A binder for this site on the bacterial transcription regulator PadR N-terminal domain-containing protein has to meet two kinds of chemistry at once: a helical face of glycine, proline and tyrosines, and the charged side chains around it, mostly lysines and arginines.

Target sequence: MRFSKEMLKGSAEIIVLKILADENENYGYELIKAIRAQSNDIFHLQEGTLYPLLYRLEKKKYITSTVKKAASGKDRRYYSLTSVGKKILAQGEKEIQAFARGLKNVFHFSL

Starting minibinder, 75 residues: SSPNLLQQAVDIFKYYYKNGKFDLMLDSLHDLVKKSKANEKQKEEVRAVLRKEFSKIPSFDDEEDIEDFLDIITE

The two are predicted to dock like this:
Amino acid sequence: MRFSKEMLKGSAEIIVLKILADENENYGYELIKAIRAQSNDIFHLQEGTLYPLLYRLEKKKYITSTVKKAASGKDRRYYSLTSVGKKILAQGEKEIQAFARGLKNVFHFSL
Amino acid sequence: SSPNLLQQAVDIFKYYYKNGKFDLMLDSLHDLVKKSKANEKQKEEVRAVLRKEFSKIPSFDDEEDIEDFLDIITE
């Protein structure tokens, strides 16, 4: 199943912040894999969507990054959550929970 | 000059695409354009040549995503 890009993009910022909070730090390719794994293959974020998002999150100071060698020996940009980013995540998490409750009620599904 | 800028942009794109390092590609292209002190015409030329390259990549099938990359690169 594939979601429309608009549907996934609306939550992509908070999803990325959540993954970084859970994993402490990671780089872009591994973030894509983590999103797939943690959503049980439901969410698939493309590289073309992720990297501009990461740039904007860093510009907003929600995340910070450093370039260092990964285990493979390749240079990678590792991102981590800032204290401001943690506050944004907490607010975003509440909004997503309310959105999910609204959808559950409108569509009458049970989980 | 402009021809050297465009060729350098394409070379950086191809190097990092071949090596799967889109995070570093974005940084390197941004730095290239910024250090060149490109004017608006040169920025549009860089966007045009890179747009062609991004359009060849299957995982860049969303035109808005490509423009987001280009906006950052020429910021």
């Amino acid at each position: 199943m594939r979601f429309s890009k608009e549907m996934l993009k609306g939550s992509a910022e908070i999803i990325v912040l959540k993954i970084l909070a859970d994993e402490n730090e990671n780089y872009g390719y591994e973030l894509i894999k983590a999103i797939r794994a943690q959503s049980n293959d439901i969410f698939h974020l493309q590289e073309g969507t992720l990297y501009p998002l990461l740039y904007r999150l860093e510009k907003k100071k929600y995340i910070t990054s450093t370039v260092k060698k990964a285990a493979s020996g390749k240079d990678r940009r590792y991102y981590s959550l800032t204290s401001v980013g943690k506050k944004i995540l907490a607010q975003g998490e509440k909004e997503i929970q309310a959105f999910a409750r609204g959808l559950k009620n409108v569509f009458h599904f049970s989980l | 000059s402009s021809p050297n800028l465009l060729q350098q942009a394409v070379d950086i794109f191809k190097y990092y695409y071949k090596n799967g390092k889109f995070d570093l590609m974005l940084d390197s292209l941004h730095d290239l354009v910024k250090k060149s002190k490109a004017n608006e015409k040169q920025k549009e030329e860089v966007r045009a040549v890179l747009r062609k390259e991004f359009s060849k990549i299957p995982s860049f099938d969303d035109e808005e995503d490509i423009e987001d990359f280009l906006d950052i690169i020429t910021e």

All structures and outcomes here came from computed predictions, and none was measured.

In the starting model, binder helix 4 lay against target G48, T49, P52 and Y55, while helix 2 and the loop before it reached target Y51 and the strand from K74 to R77. Binder aspartates paired with target K5, K9, R56 and R77. This design was the first lead, and each mutant was made from the current lead and compared with it.

D68L replaced a helix 4 aspartate that rested on target P52 and formed a salt bridge with R56. The model expected binding to hold, and the lead was unchanged. Leucine touched target P52, Y55 and R56, and binder D65 took over the salt bridge, which may have compensated for the missing charge.

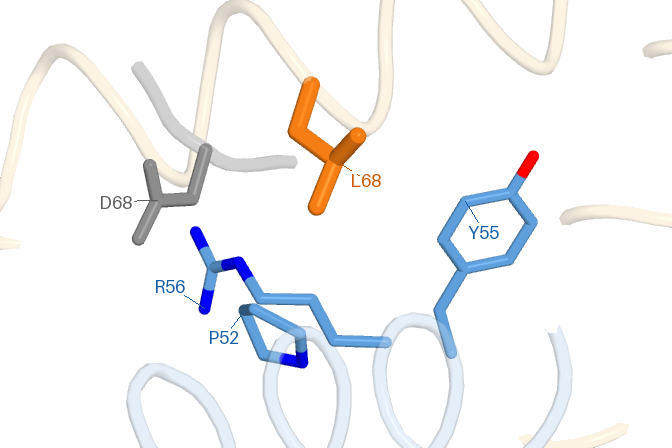
D68L beside target P52, Y55 and R56, with the old side chain gray, the new one orange and target residues blue. The close-ups each come from a single predicted structure, whose polar contacts are dashed; the text goes by what most predictions agree on, which may be fewer bonds.

E64D shortened a helix 4 glutamate that only grazed target K9. With this edit in the sequence, predicted affinity was lower, and the mutant was dropped. No reliable pose emerged, and so faint an original contact does not explain the loss.

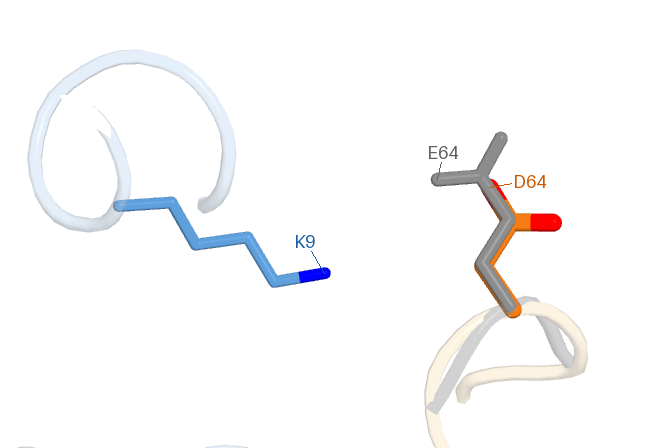
E64D laid onto the earlier design's pose, near target K9.

L26M changed a helix 2 leucine that lay against target Y51. The complex was predicted to form about as readily, and leucine stayed. Methionine reached both target Y51 and Y55, but binder F69 lost contact with Y51, suggesting an even exchange of nonpolar packing.

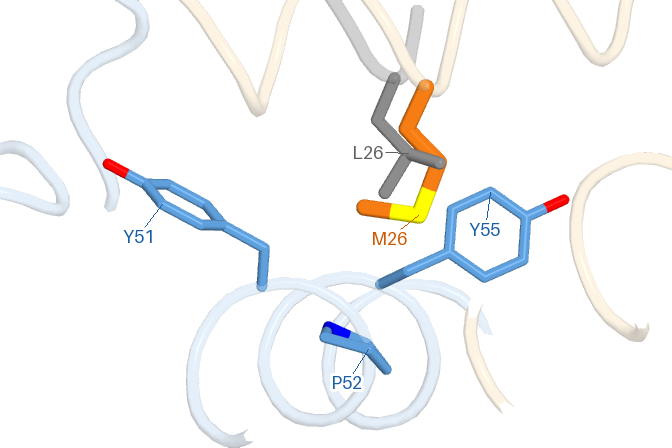
L26M with target Y51, P52 and Y55.

S59Y replaced a loop serine that was hydrogen-bonded to target E47. The model estimated essentially no change in binding, and the edit was not kept. Y59 lay against target E47 and made a backbone-to-backbone hydrogen bond with G48. Binder D61 and D62 lost salt bridges to target K5 and K9, respectively, perhaps cancelling any gain.

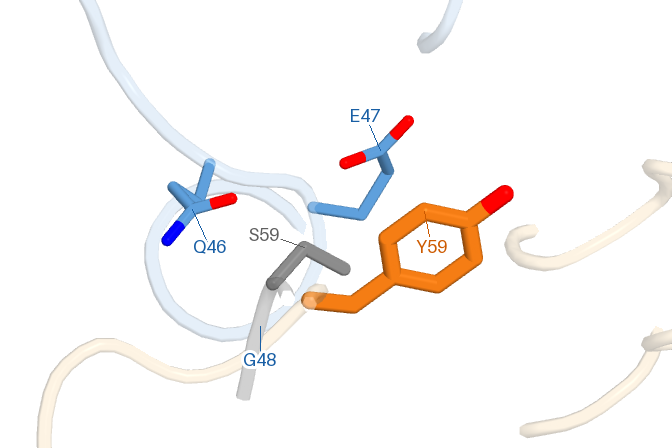
S59Y with target Q46, E47 and G48.

D65L replaced a helix 4 aspartate that paired with target K9, sat against G48 and T49, and hydrogen-bonded to T49. Predicted affinity fell relative to the current lead, which was retained. The mutant could not be placed with confidence. Leucine can form neither polar interaction, which probably accounts for the decline.

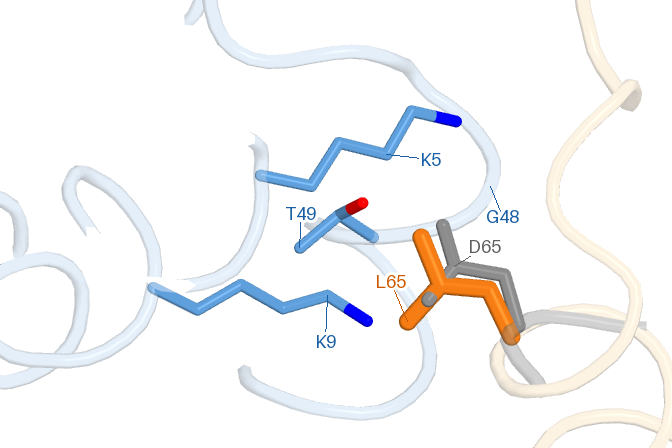
D65L laid onto the earlier design's pose, with target K5, K9, G48 and T49.

D27H exchanged a helix 2 aspartate that formed a salt bridge with target R77. The expected effect on affinity was beneficial, and this mutant became the current lead. Histidine hydrogen-bonded to target R77 and packed against both R77 and Y55, while binder L26 also reached Y55. The ring plausibly helped by adding packing surface while still offering the arginine a polar partner.

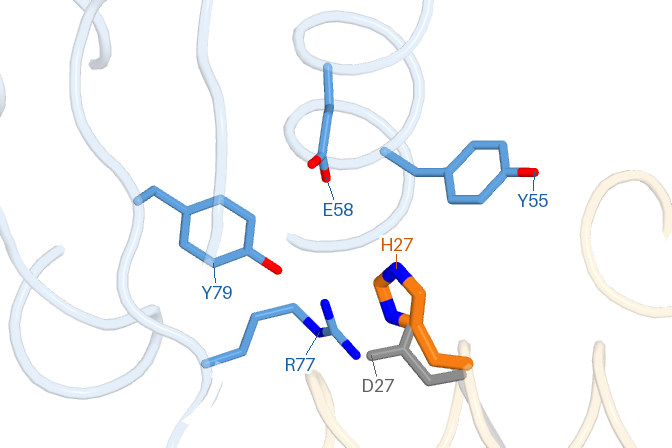
D27H with target Y55, E58, R77 and Y79.

I72Y, made on the D27H background, enlarged a helix 4 isoleucine seated on target P52 and Y55. The model expected binding to fall sharply, and the edit was discarded. There was no dependable pose to inspect, but tyrosine may have been too bulky for that seat.

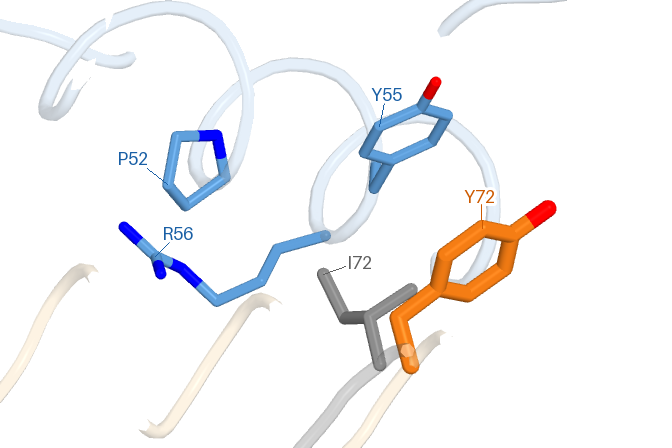
I72Y with target P52, Y55 and R56.

I72L put an isomer in place of the same isoleucine over target P52 and Y55. Once leucine was in the sequence, computed affinity was lower, so isoleucine remained. Leucine touched the same residues, but binder F69 lost its contacts with target G48 and Y51. Taken with I72Y, this suggested that side-chain shape mattered here as well as hydrophobicity.

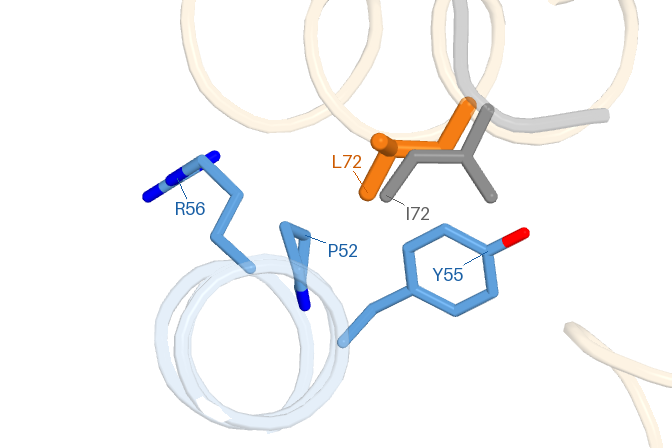
I72L with target P52, Y55 and R56.

K21Q neutralized a loop lysine that lay against target K74. The complex was predicted to form far more readily, and D27H+K21Q became the current lead. Glutamine hydrogen-bonded to the backbone of target D75, and binder N19 gained a backbone hydrogen bond to target K74, although binder F69 lost contact with target G48. The new bonds and relief of repulsion between the lysines probably both contributed.

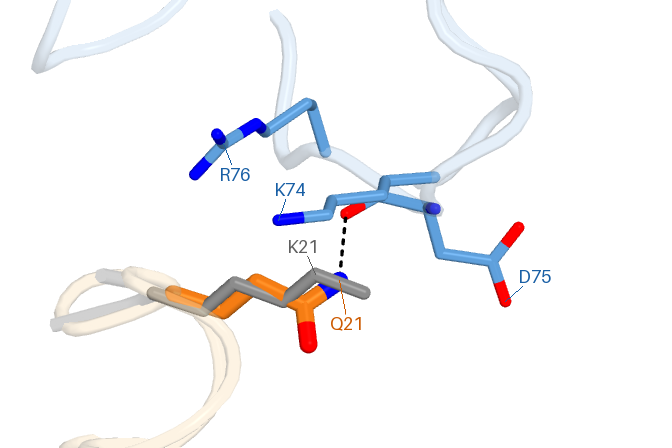
K21Q with target K74, D75 and R76.

Q21R replaced that glutamine, bonded to the target D75 backbone, with arginine. The model estimated that binding was greatly diminished, and glutamine was kept. Arginine only brushed target K74 and D75. The backbone hydrogen bonds from binder N19 and G20 to target K74 and R76 disappeared, as did the contact of binder L24 with target D75. As with lysine, a positive charge appeared poorly suited to this basic strand.

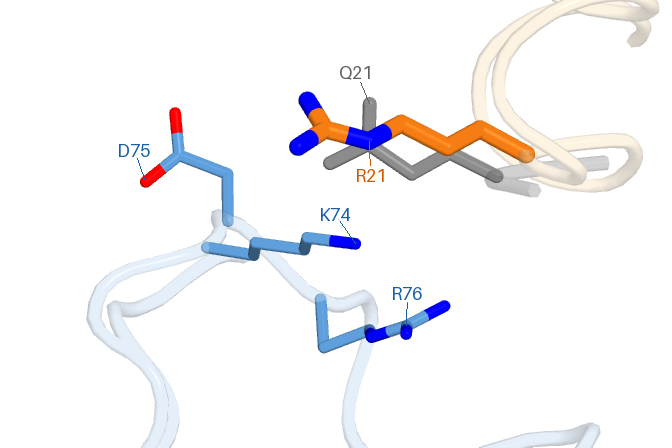
Q21R with target K74, D75 and R76.

L26S changed the helix 2 leucine that now touched both target Y51 and Y55. Modelled affinity fell relative to the current lead, and the mutant was set aside. Serine scarcely reached target Y55, though binder D23 gained a salt bridge to target R76. Since methionine had been tolerated, the tyrosines seemed to need a sizeable nonpolar partner.

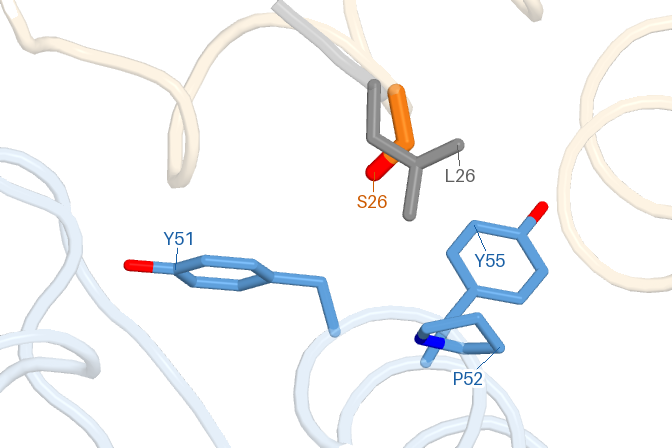
L26S with target Y51, P52 and Y55.

D68W revisited a helix 4 aspartate that, in the current lead, rested on target P52. The predicted effect on affinity was detrimental, and aspartate stayed. Tryptophan touched target K9, P52, L53 and R56, but binder F69 came away from target Y51. The large ring may have disturbed neighbouring packing more than leucine had, despite its wider reach.

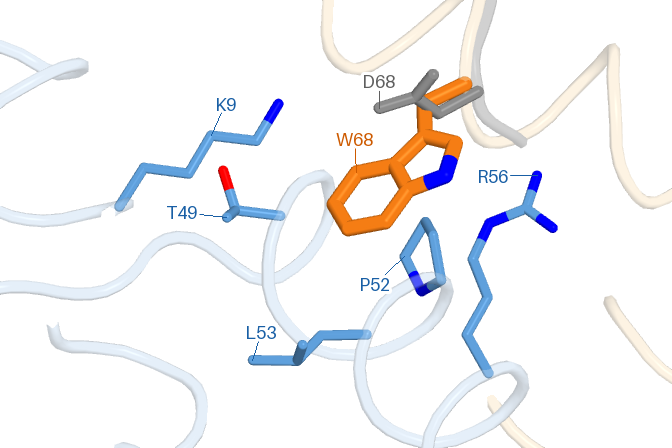
D68W with target K9, T49, P52, L53 and R56.

D23G removed a helix 2 side chain that contacted target Y51 and R77 and hydrogen-bonded to the R77 backbone. The model expected binding to hold, and the current lead stood. Glycine made only marginal contact with target Y51, R77 and Y79, and binder E75 lost its hydrogen bond to target Y55. The contacts do not explain this tolerance.

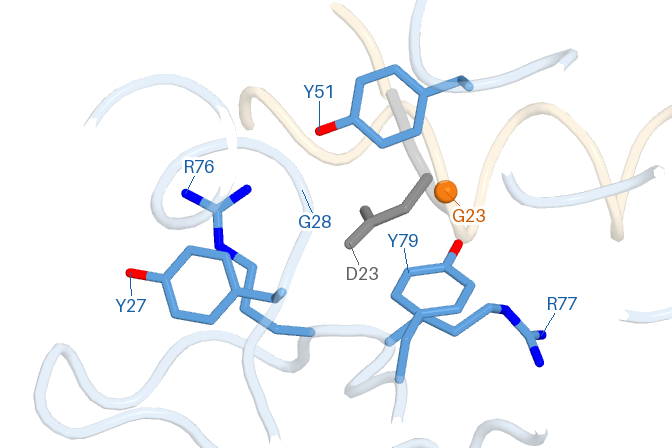
D23G with target Y27, G28, Y51, R76, R77 and Y79.

F60I replaced a loop phenylalanine lying over target E47 and G48. With isoleucine in place, predicted affinity was about unchanged, and the edit was not adopted. Isoleucine kept only the G48 contact, and binder E75 lost its bond to target Y55. A new salt bridge from binder E64 to target K9 and renewed packing of binder F69 on target G48 may have made up the difference.

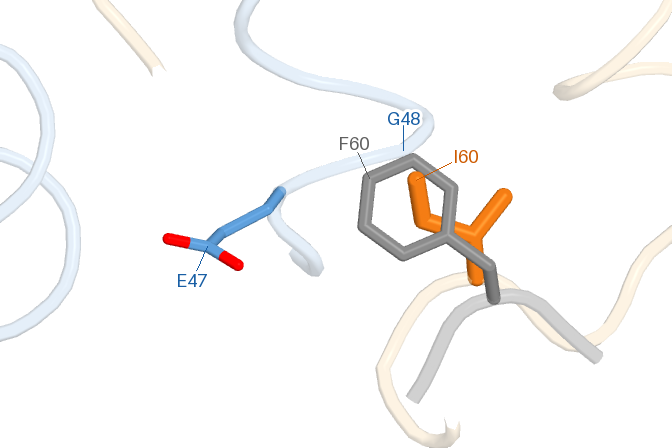
F60I with target E47 and G48.

S59Q lengthened the loop serine, which by then only skimmed target Q46 and E47. The modelled complex formed about as readily, and serine was retained. Like tyrosine, glutamine lay against target E47 and bonded backbone to backbone with G48, while binder F60 lost its contact with E47. Side-chain identity seemed to matter little here.

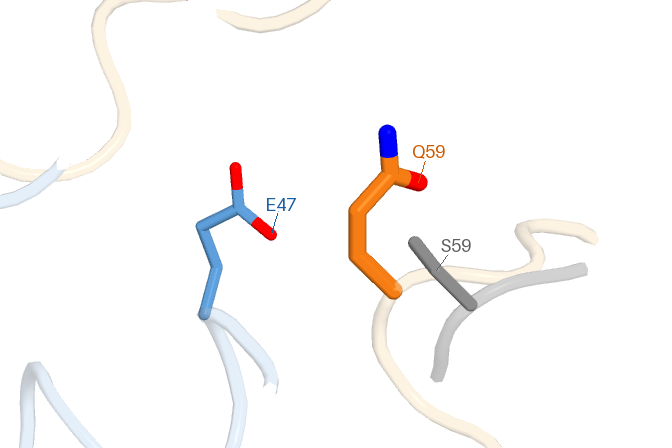
S59Q with target E47.

F69W enlarged a helix 4 phenylalanine that packed against target Y51 and P52. The model estimated that the edit boosted binding, and the mutant became the current lead. Tryptophan kept both contacts and hydrogen-bonded to the backbone of target G48, while binder D65 gained a bond to the target T49 backbone. The indole probably suited the site because it combines an aromatic face with an NH donor, beside a glycine whose backbone is accessible.

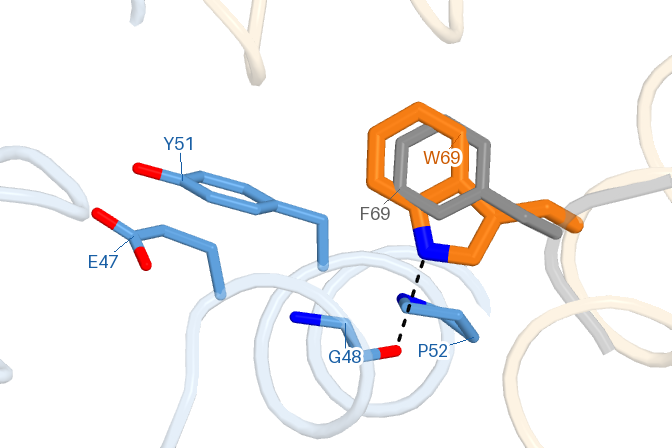
F69W with target E47, G48, Y51 and P52.

The best design of the series was K21Q+D27H+F69W, which had a confidently modelled interface and was predicted to bind far better than the start.

Final sequence: SSPNLLQQAVDIFKYYYKNGQFDLMLHSLHDLVKKSKANEKQKEEVRAVLRKEFSKIPSFDDEEDIEDWLDIITE

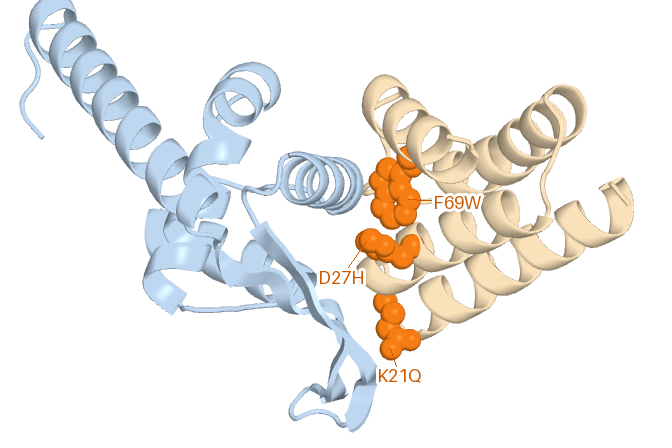
The whole final complex, with the target pale blue, the binder pale orange and the side chains of K21Q+D27H+F69W as orange spheres.

Overall, the predictions favored a binder that covered target Y51, P52 and Y55 with well-fitted side chains: leucine or methionine at binder position 26, isoleucine at 72, and at 69 a tryptophan that also bonded to the target G48 backbone. Around that core they favored polar partners, namely neutral glutamine at 21 for the target D75 backbone, histidine at 27 for target Y55 and R77, and aspartate at 65 for target K9 and T49. Binder positions 23, 59 and 60 tolerated the edits tried. The predictions disfavored a positive charge at 21, a small polar residue at 26, leucine at 65, tryptophan at 68, leucine or tyrosine at 72 and, for unclear reasons, shortening the glutamate at 64.